Interviewer: The target is a bacterial Nif11 domain-containing protein, and the binder is an antibody Fv. What surface does it cover? Residues are numbered sequentially along each chain.
Target sequence: MSTVQPKSEQLKKAVKWISEKRKENPDINLTKLVDQAGFQFDLSPKDSQFLLRLVRDDDSQNSA
Starting binder, heavy and light chains: VH: EVQLQQSGAEVVRSGASVKLSCTASGFTLIGQFMHWVKQRPEKGLEWIGWIDSDGESVYVPKFQGKATMTADTSSNTAYLQLSSLTSEDTAVYYCNAYLSIDGTKGSYWGQGTLVTVSA VL: DIVMTQSQKFMSTSVGDRVSITCKASQNVSNLLAWYQQKPGQSPKLMIYSATSRLTGVPDRFTGSGSGTDFTLTISNMQSEDLADYFCQQQYSDPDTFGAGTKLELK

Computed backbone of the complex, before any changes:
Amino acid sequence: MSTVQPKSEQLKKAVKWISEKRKENPDINLTKLVDQAGFQFDLSPKDSQFLLRLVRDDDSQNSA
Amino acid sequence: EVQLQQSGAEVVRSGASVKLSCTASGFTLIGQFMHWVKQRPEKGLEWIGWIDSDGESVYVPKFQGKATMTADTSSNTAYLQLSSLTSEDTAVYYCNAYLSIDGTKGSYWGQGTLVTVSA
Amino acid sequence: DIVMTQSQKFMSTSVGDRVSITCKASQNVSNLLAWYQQKPGQSPKLMIYSATSRLTGVPDRFTGSGSGTDFTLTISNMQSEDLADYFCQQQYSDPDTFGAGTKLELK
Repeated sequence: MSTVQPKSEQLKKAVKWISEKRKENPDINLTKLVDQAGFQFDLSPKDSQFLLRLVRDDDSQNSA
Repeated sequence: EVQLQQSGAEVVRSGASVKLSCTASGFTLIGQFMHWVKQRPEKGLEWIGWIDSDGESVYVPKFQGKATMTADTSSNTAYLQLSSLTSEDTAVYYCNAYLSIDGTKGSYWGQGTLVTVSA
Repeated sequence: DIVMTQSQKFMSTSVGDRVSITCKASQNVSNLLAWYQQKPGQSPKLMIYSATSRLTGVPDRFTGSGSGTDFTLTISNMQSEDLADYFCQQQYSDPDTFGAGTKLELK
């Protein structure tokens, strides 16, 4: 099982922001948050896809 | 320059299907979310759903079974298919993407496609 | 679904006026609220995201405020090119929902 570190400061901010929104509303659509984070934190397409996969891996481990 | 160019207006019979296109220029669909929005004058704007950066589609429940969203990255084109058309499907349909290019944020909308469903 | 209510469908205004358009959510939407401008025959144009953040190229006379359930778009020093339909969108809970709009008209 691999853990992928954020590659940039924008990715770190995006991960933190998603965590905060999930705490506010645990039922929020995770994919929606990734789209919003990509826009808000100026993520490249590659970093947006990476963030989506990172968040999905984290969610799977937490729910398992 | 980022642009979303949508296909032309459609007049279609009730019960038929129609497939609308949205071609991106100035960026690639790979790694981007693409949204679809329905607009009727008296009903306002309704979000249909999106295709995420991995190519998976998410639909608003009311549009499940009505709408099918796909993308072809080789032609840089997103598609919205509407099936079993009724008069309630008469609307303008927009594609939309939110992008940040070189740190400059933008919300890009196609020009809209009018679909008119005839009895 | 979260209902977004814009209580005034029409607002009469004059060039130079300060205009405030309100939007109320039926439930908390945090700061995940966008404001759009739409002119006849055109697609919607994003003006404000995250309740208060102005998109590049949007004049600074446009100000978004509020969080939670009560939001306001304020236009200081109204210009003729600002005559349009304005509507809010919450992006917090699926489905995303839009206000019915507030149309600015000349007195």

Designer: It covers a mostly helical face with a loop at one edge. Target Phe39 and Pro45 offer greasy contacts, Lys21, Lys32 and Arg56 carry positive charge, and Glu24, Asp35 and Asp42 carry negative charge. The heavy chain spans Thr31 to Arg56, while the light chain reaches Trp17, Lys21 and the loop around Asn25 to Asn29. All structures and binding effects discussed here are computed by a prediction model; none is measured in a laboratory.

Interviewer: The first candidate pairs two light-chain edits, tyrosine 49 to aspartate in the framework and tyrosine 92 to threonine in CDR3. How does it fare?

Designer: The modelled interface deteriorates greatly, so the working design stays as it is. There, Tyr49 packs against target Phe39, and Tyr92 against Asn25 and Ile28. The new side chains can't be placed reliably. Losing two aromatic rings probably hurts, though the pair doesn't show which matters more.

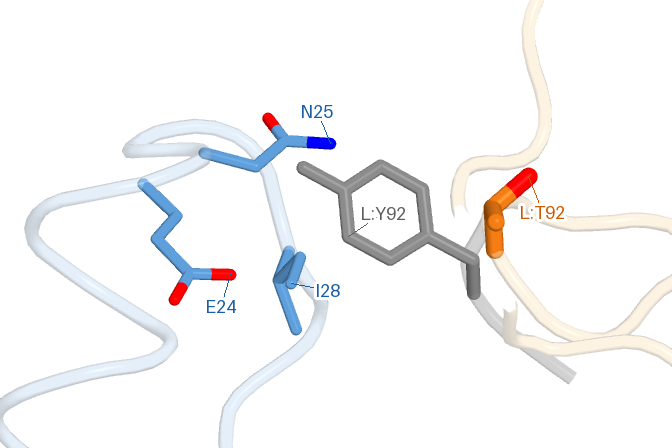
Light-chain tyrosine 92 to threonine near target Glu24, Asn25 and Ile28, with the old side chain gray, the new one orange and the target blue. Each close-up shows one of several predicted models, with close polar atoms joined by dashes; the text goes by what most predictions agree on, which may be fewer bonds.

Interviewer: Next is heavy-chain glutamine 32 to arginine, in CDR1.

Designer: This is a better predicted binder, and Arg32 is carried forward. Both glutamine and arginine pack on target Pro45, so the listed contacts don't explain the gain.

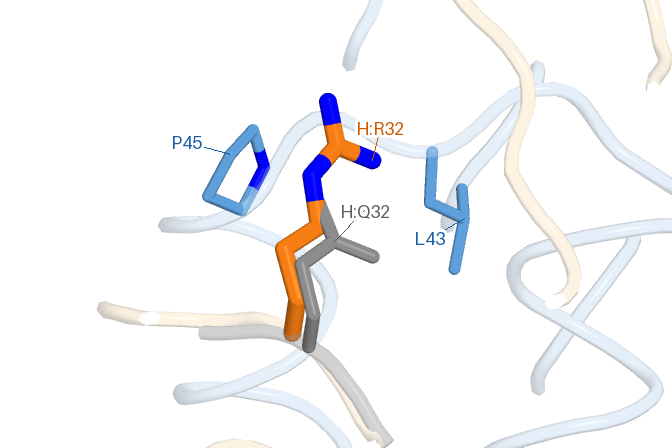
Heavy-chain glutamine 32 to arginine, with target Leu43 and Pro45.

Interviewer: Another candidate joins heavy-chain glycine 31 to glutamate with light-chain leucine 32 to arginine, both in CDR1 loops.

Designer: Together they are predicted to destabilize the complex severely, and neither is kept. Gly31 only grazes target Pro45, Ser48 and Gln49, whereas Leu32 packs on Trp17 and Lys21. Neither replacement has a dependable position in the model. Arginine would bring positive charge towards Lys21, a plausible problem, but the edits aren't separated.

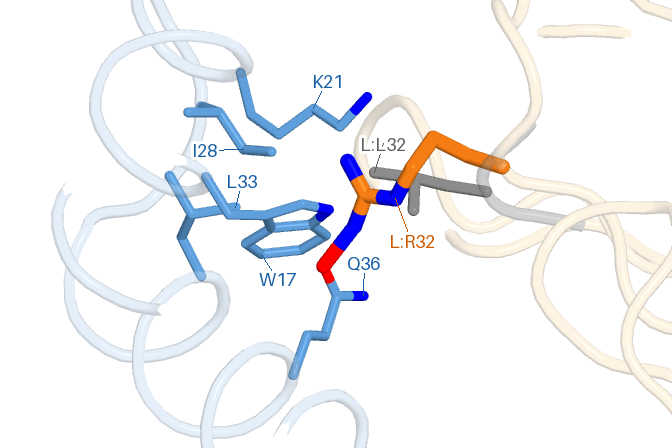
Light-chain leucine 32 to arginine, with target Trp17, Lys21, Ile28, Leu33 and Gln36.

Interviewer: What does heavy-chain glycine 103 to proline do in CDR3?

Designer: It is computed to be highly unfavorable, so glycine stays. Gly103 makes only slight contact with target Asp42, so little direct contact is at stake. Proline is much stiffer than glycine, and may disturb the loop's shape; the model gives no trustworthy placement for it.

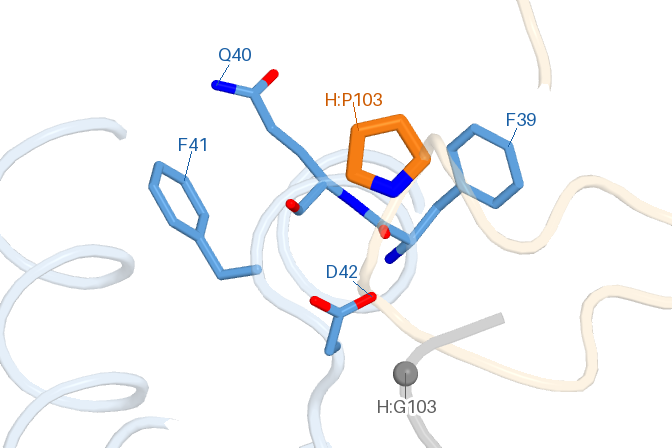
Heavy-chain glycine 103 to proline, laid onto the earlier design's pose, with target Phe39, Gln40, Phe41 and Asp42.

Interviewer: And light-chain serine 30 to tyrosine, in CDR1?

Designer: It is a poorer predicted binder, by a clear margin, and serine is retained. Ser30 hydrogen-bonds to target Lys21 and Glu24. Tyr30 packs on Glu24 but loses both bonds, and a new hydrogen bond from light-chain Tyr92 to Asn25 doesn't make up for it. A small polar side chain seems to suit this charged pair better than a bulky ring.

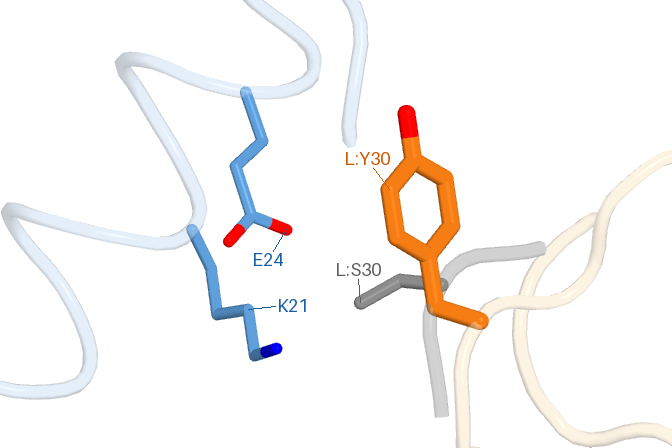
Light-chain serine 30 to tyrosine, with target Lys21 and Glu24.

Interviewer: Two heavy-chain CDR1 edits come together here: glycine 31 to aspartate and phenylalanine 33 to glutamine.

Designer: The combination is predicted to be strongly deleterious, leaving the working design unchanged. Phe33 packs on target Thr31, Val34 and Asp35, while Gly31 has only light contact with its neighbors. The model is unsure where either new side chain goes. Replacing a greasy ring with a polar chain may contribute, but the blame can't be divided.

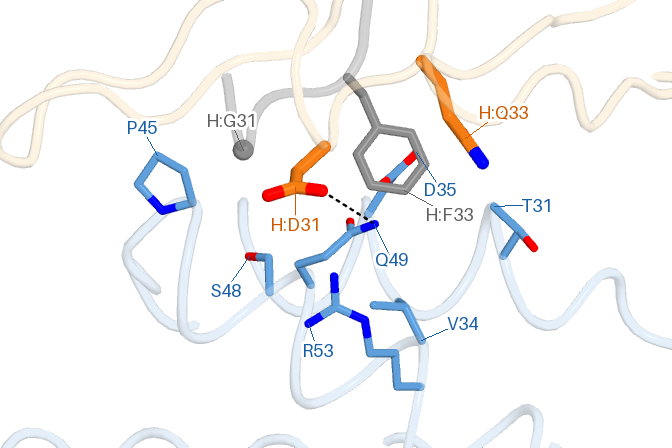
Heavy-chain glycine 31 to aspartate and phenylalanine 33 to glutamine, with target Thr31, Val34, Asp35, Pro45, Ser48, Gln49 and Arg53.

Interviewer: How about heavy-chain aspartate 52 to glutamate, in CDR2, with light-chain serine 30 to histidine?

Designer: The modelled interface deteriorates sharply, and both edits are dropped. Glu52 keeps the salt bridge with target Arg56 but loses packing on Leu52. His30 packs on Glu24 without serine's hydrogen bonds to Lys21 and Glu24. Heavy-chain Glu56 gains contacts with Thr31 and Arg56, yet they don't rescue the pair. The lost polar contacts at light-chain 30 are one likely factor.

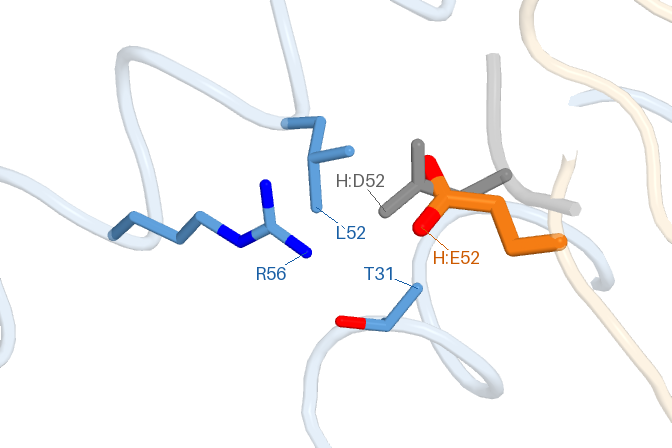
Heavy-chain aspartate 52 to glutamate, with target Thr31, Leu52 and Arg56.

Interviewer: This candidate changes two light-chain residues, leucine 32 to isoleucine and tyrosine 49 to leucine.

Designer: It is a far poorer predicted binder, so both original residues remain. Leu32 packs on target Trp17 and Lys21, and Tyr49 on Phe39; their replacements have no clear place in the model. Isoleucine is still greasy, so losing the aromatic ring at 49 may weigh more, though that is only an inference from a paired test.

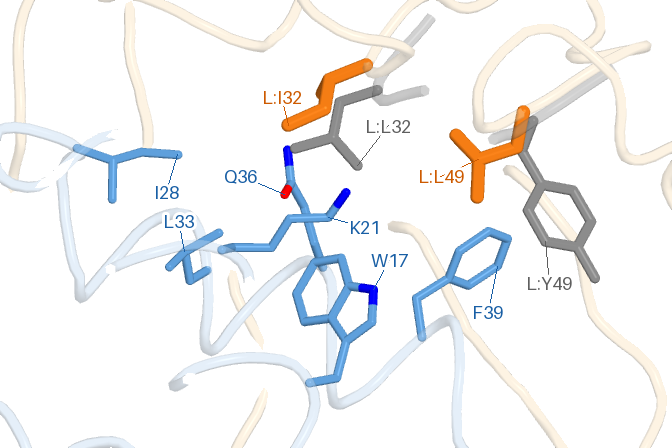
Light-chain leucine 32 to isoleucine and tyrosine 49 to leucine, with target Trp17, Lys21, Ile28, Leu33, Gln36 and Phe39.

Interviewer: What follows from heavy-chain aspartate 54 to serine, in CDR2?

Designer: It is predicted to be neutral, and the working design keeps aspartate. Asp54 forms salt bridges with target Arg53 and Arg56; Ser54 retains only a hydrogen bond to Arg56. Heavy-chain Glu56 picks up a salt bridge with Arg56, which may offset the lost charge.

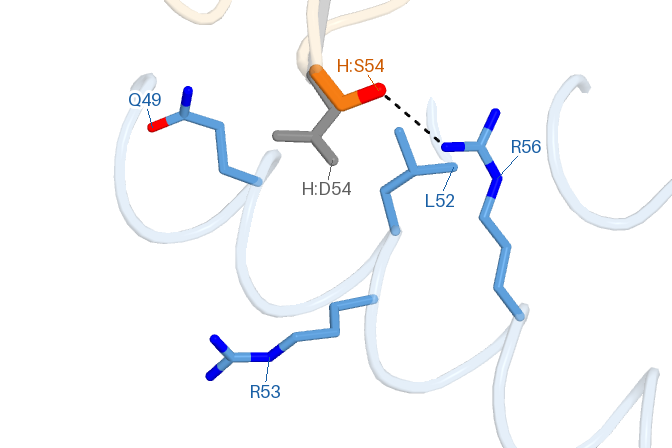
Heavy-chain aspartate 54 to serine, with target Gln49, Leu52, Arg53 and Arg56.

Interviewer: Now heavy-chain arginine 32 to lysine, tried with lysine 105 to isoleucine in CDR3.

Designer: The two are computed to be very unfavorable together, so Arg32 and Lys105 stay. Arg32 packs on target Pro45. Lys105 packs on Phe39 and Gln40, hydrogen-bonds to the backbone of Gln40 and forms a salt bridge with Asp42. Neither new residue is confidently positioned. Isoleucine can't replace that charge, a likely cost, but the effect of lysine at 32 isn't isolated.

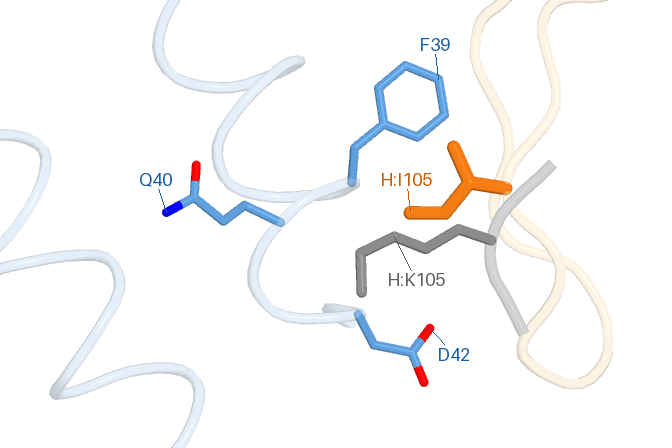
Heavy-chain lysine 105 to isoleucine, with target Phe39, Gln40 and Asp42.

Interviewer: Heavy-chain phenylalanine 33 to glutamine returns, this time beside serine 53 to aspartate in CDR2.

Designer: This pair, too, is predicted to destabilize the complex badly, and it isn't adopted. Gln33 gains a hydrogen bond to target Asn29 and packs on Lys32, but Phe33's packing on Thr31 and Val34 goes. At 53, the backbone hydrogen bond to Gln49 disappears, and salt bridges from heavy-chain Asp52 and Asp54 are lost as well. New polar contacts apparently don't repay those losses.

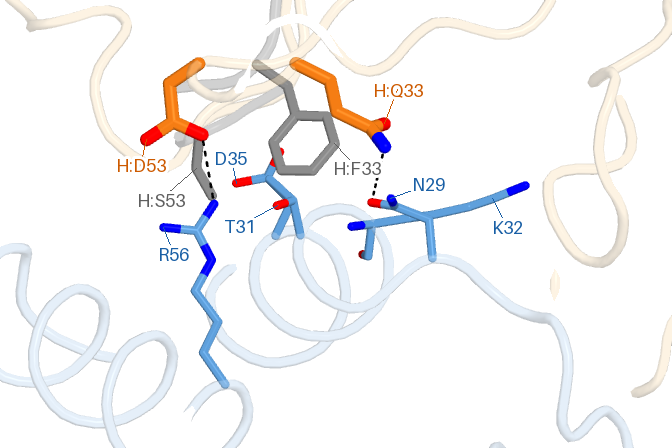
Heavy-chain phenylalanine 33 to glutamine and serine 53 to aspartate, the old binder laid onto the new pose, with target Asn29, Thr31, Lys32, Asp35 and Arg56.

Interviewer: At the same position, consider heavy-chain phenylalanine 33 to leucine alone.

Designer: The modelled interface improves, and Leu33 joins Arg32 in the working design. Leucine packs on target Lys32 and Asp35, giving up Thr31 and Val34. Meanwhile heavy-chain Glu56 gains hydrogen bonds to Asn29 and Thr31 and a salt bridge with Arg56. The smaller greasy residue may permit that arrangement, even though His35 and Asp54 each lose a contact.

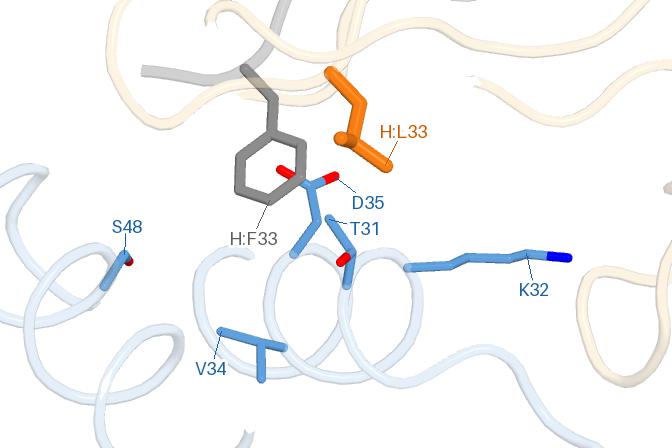
Heavy-chain phenylalanine 33 to leucine, with target Thr31, Lys32, Val34, Asp35 and Ser48.

Interviewer: In light-chain CDR3, aspartate 94 to asparagine is combined with proline 95 to valine.

Designer: Together they are predicted to be beneficial, and both are carried forward. Asp94 has a salt bridge with target Lys32. Asn94 instead hydrogen-bonds to the backbone of Asp27 and Asn29 and packs on Ile28 and Asn29. Residue 95 has no lasting target contact before or after. Uncharged, polar asparagine appears to fit this loop, though valine's share remains unknown.

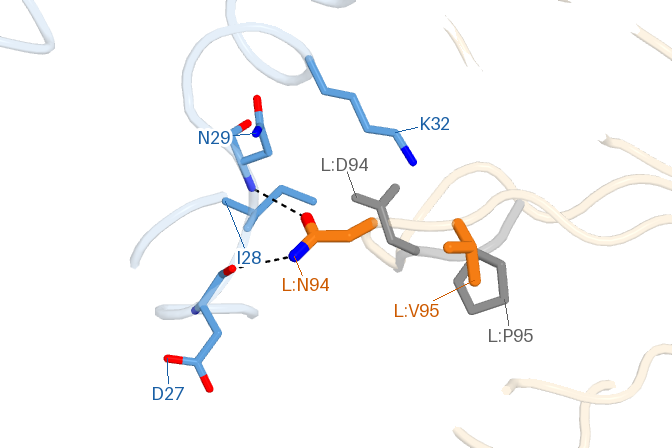
Light-chain aspartate 94 to asparagine and proline 95 to valine, with target Asp27, Ile28, Asn29 and Lys32.

Interviewer: What about light-chain asparagine 31 to lysine, in CDR1?

Designer: There is essentially no predicted change, so asparagine stays. Asn31 hydrogen-bonds to target Lys21; Lys31 settles on nothing, as its matching positive charge might suggest. Light-chain Leu32 regains packing on Trp17, which may help balance the loss.

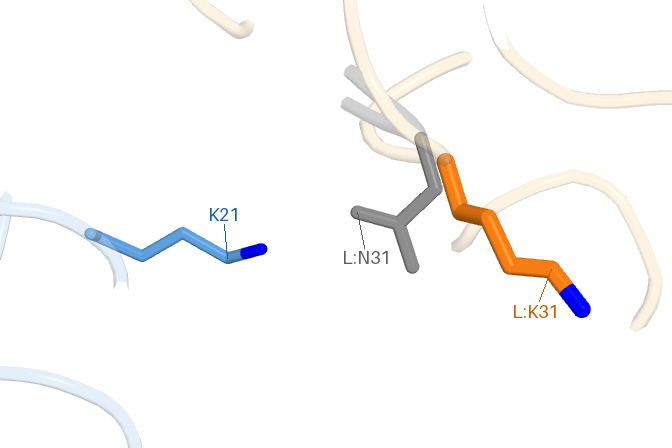
Light-chain asparagine 31 to lysine, with target Lys21.

Interviewer: And light-chain asparagine 31 to aspartate?

Designer: This edit is also predicted to be neutral, and isn't adopted. Asp31 exchanges the hydrogen bond to target Lys21 for a salt bridge. The opposite charges pair up, yet that contact seems to add little overall.

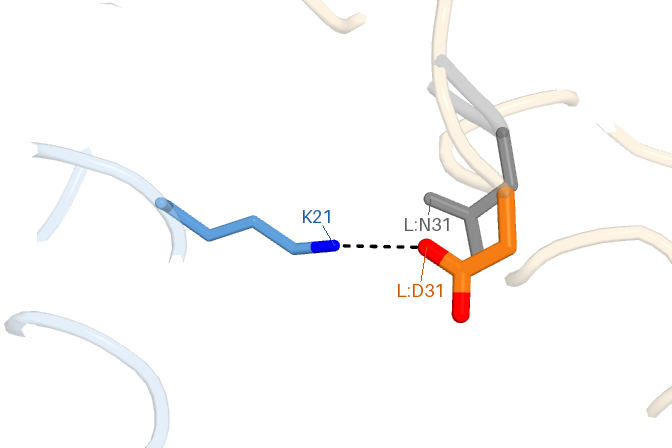
Light-chain asparagine 31 to aspartate, with target Lys21.

Interviewer: Which design stands as the overall best?

Designer: It is the one carrying heavy-chain Arg32 and Leu33 with light-chain Asn94 and Val95. It is a far better predicted binder than the starting design.
Final binder, heavy and light chains: VH: EVQLQQSGAEVVRSGASVKLSCTASGFTLIGRLMHWVKQRPEKGLEWIGWIDSDGESVYVPKFQGKATMTADTSSNTAYLQLSSLTSEDTAVYYCNAYLSIDGTKGSYWGQGTLVTVSA VL: DIVMTQSQKFMSTSVGDRVSITCKASQNVSNLLAWYQQKPGQSPKLMIYSATSRLTGVPDRFTGSGSGTDFTLTISNMQSEDLADYFCQQQYSNVDTFGAGTKLELK

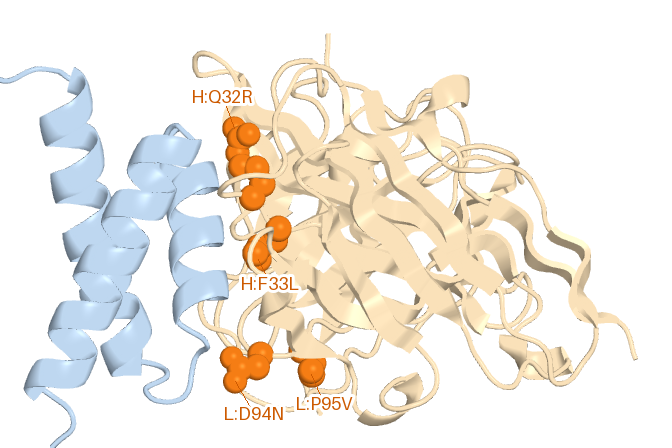
The whole final complex, target pale blue and binder pale orange, with the side chains that differ from the start as orange spheres.

Interviewer: What does this target want from a binder?

Designer: The predictions favor a greasy residue at heavy-chain 33, with leucine ahead of phenylalanine; glutamine appears only in poor pairs. They favor arginine over glutamine at heavy-chain 32, for reasons the contacts don't reveal. Light-chain 30 wants a small polar residue beside target Lys21 and Glu24: tyrosine alone is worse, and histidine fares badly in a pair. Heavy-chain 103 should avoid proline.

Other lessons are less certain because edits came together. An aromatic residue at light-chain 49 against Phe39, and a positive one at heavy-chain 105 near Asp42, look worth keeping. Asparagine at light-chain 94 suits the Asp27 to Asn29 loop, at least alongside Val95. Acidic residues at heavy-chain 31 appear only in failed pairs. By contrast, light-chain 31 and heavy-chain 54 tolerate the changes tried, so a new charge or salt bridge there isn't predicted to decide binding.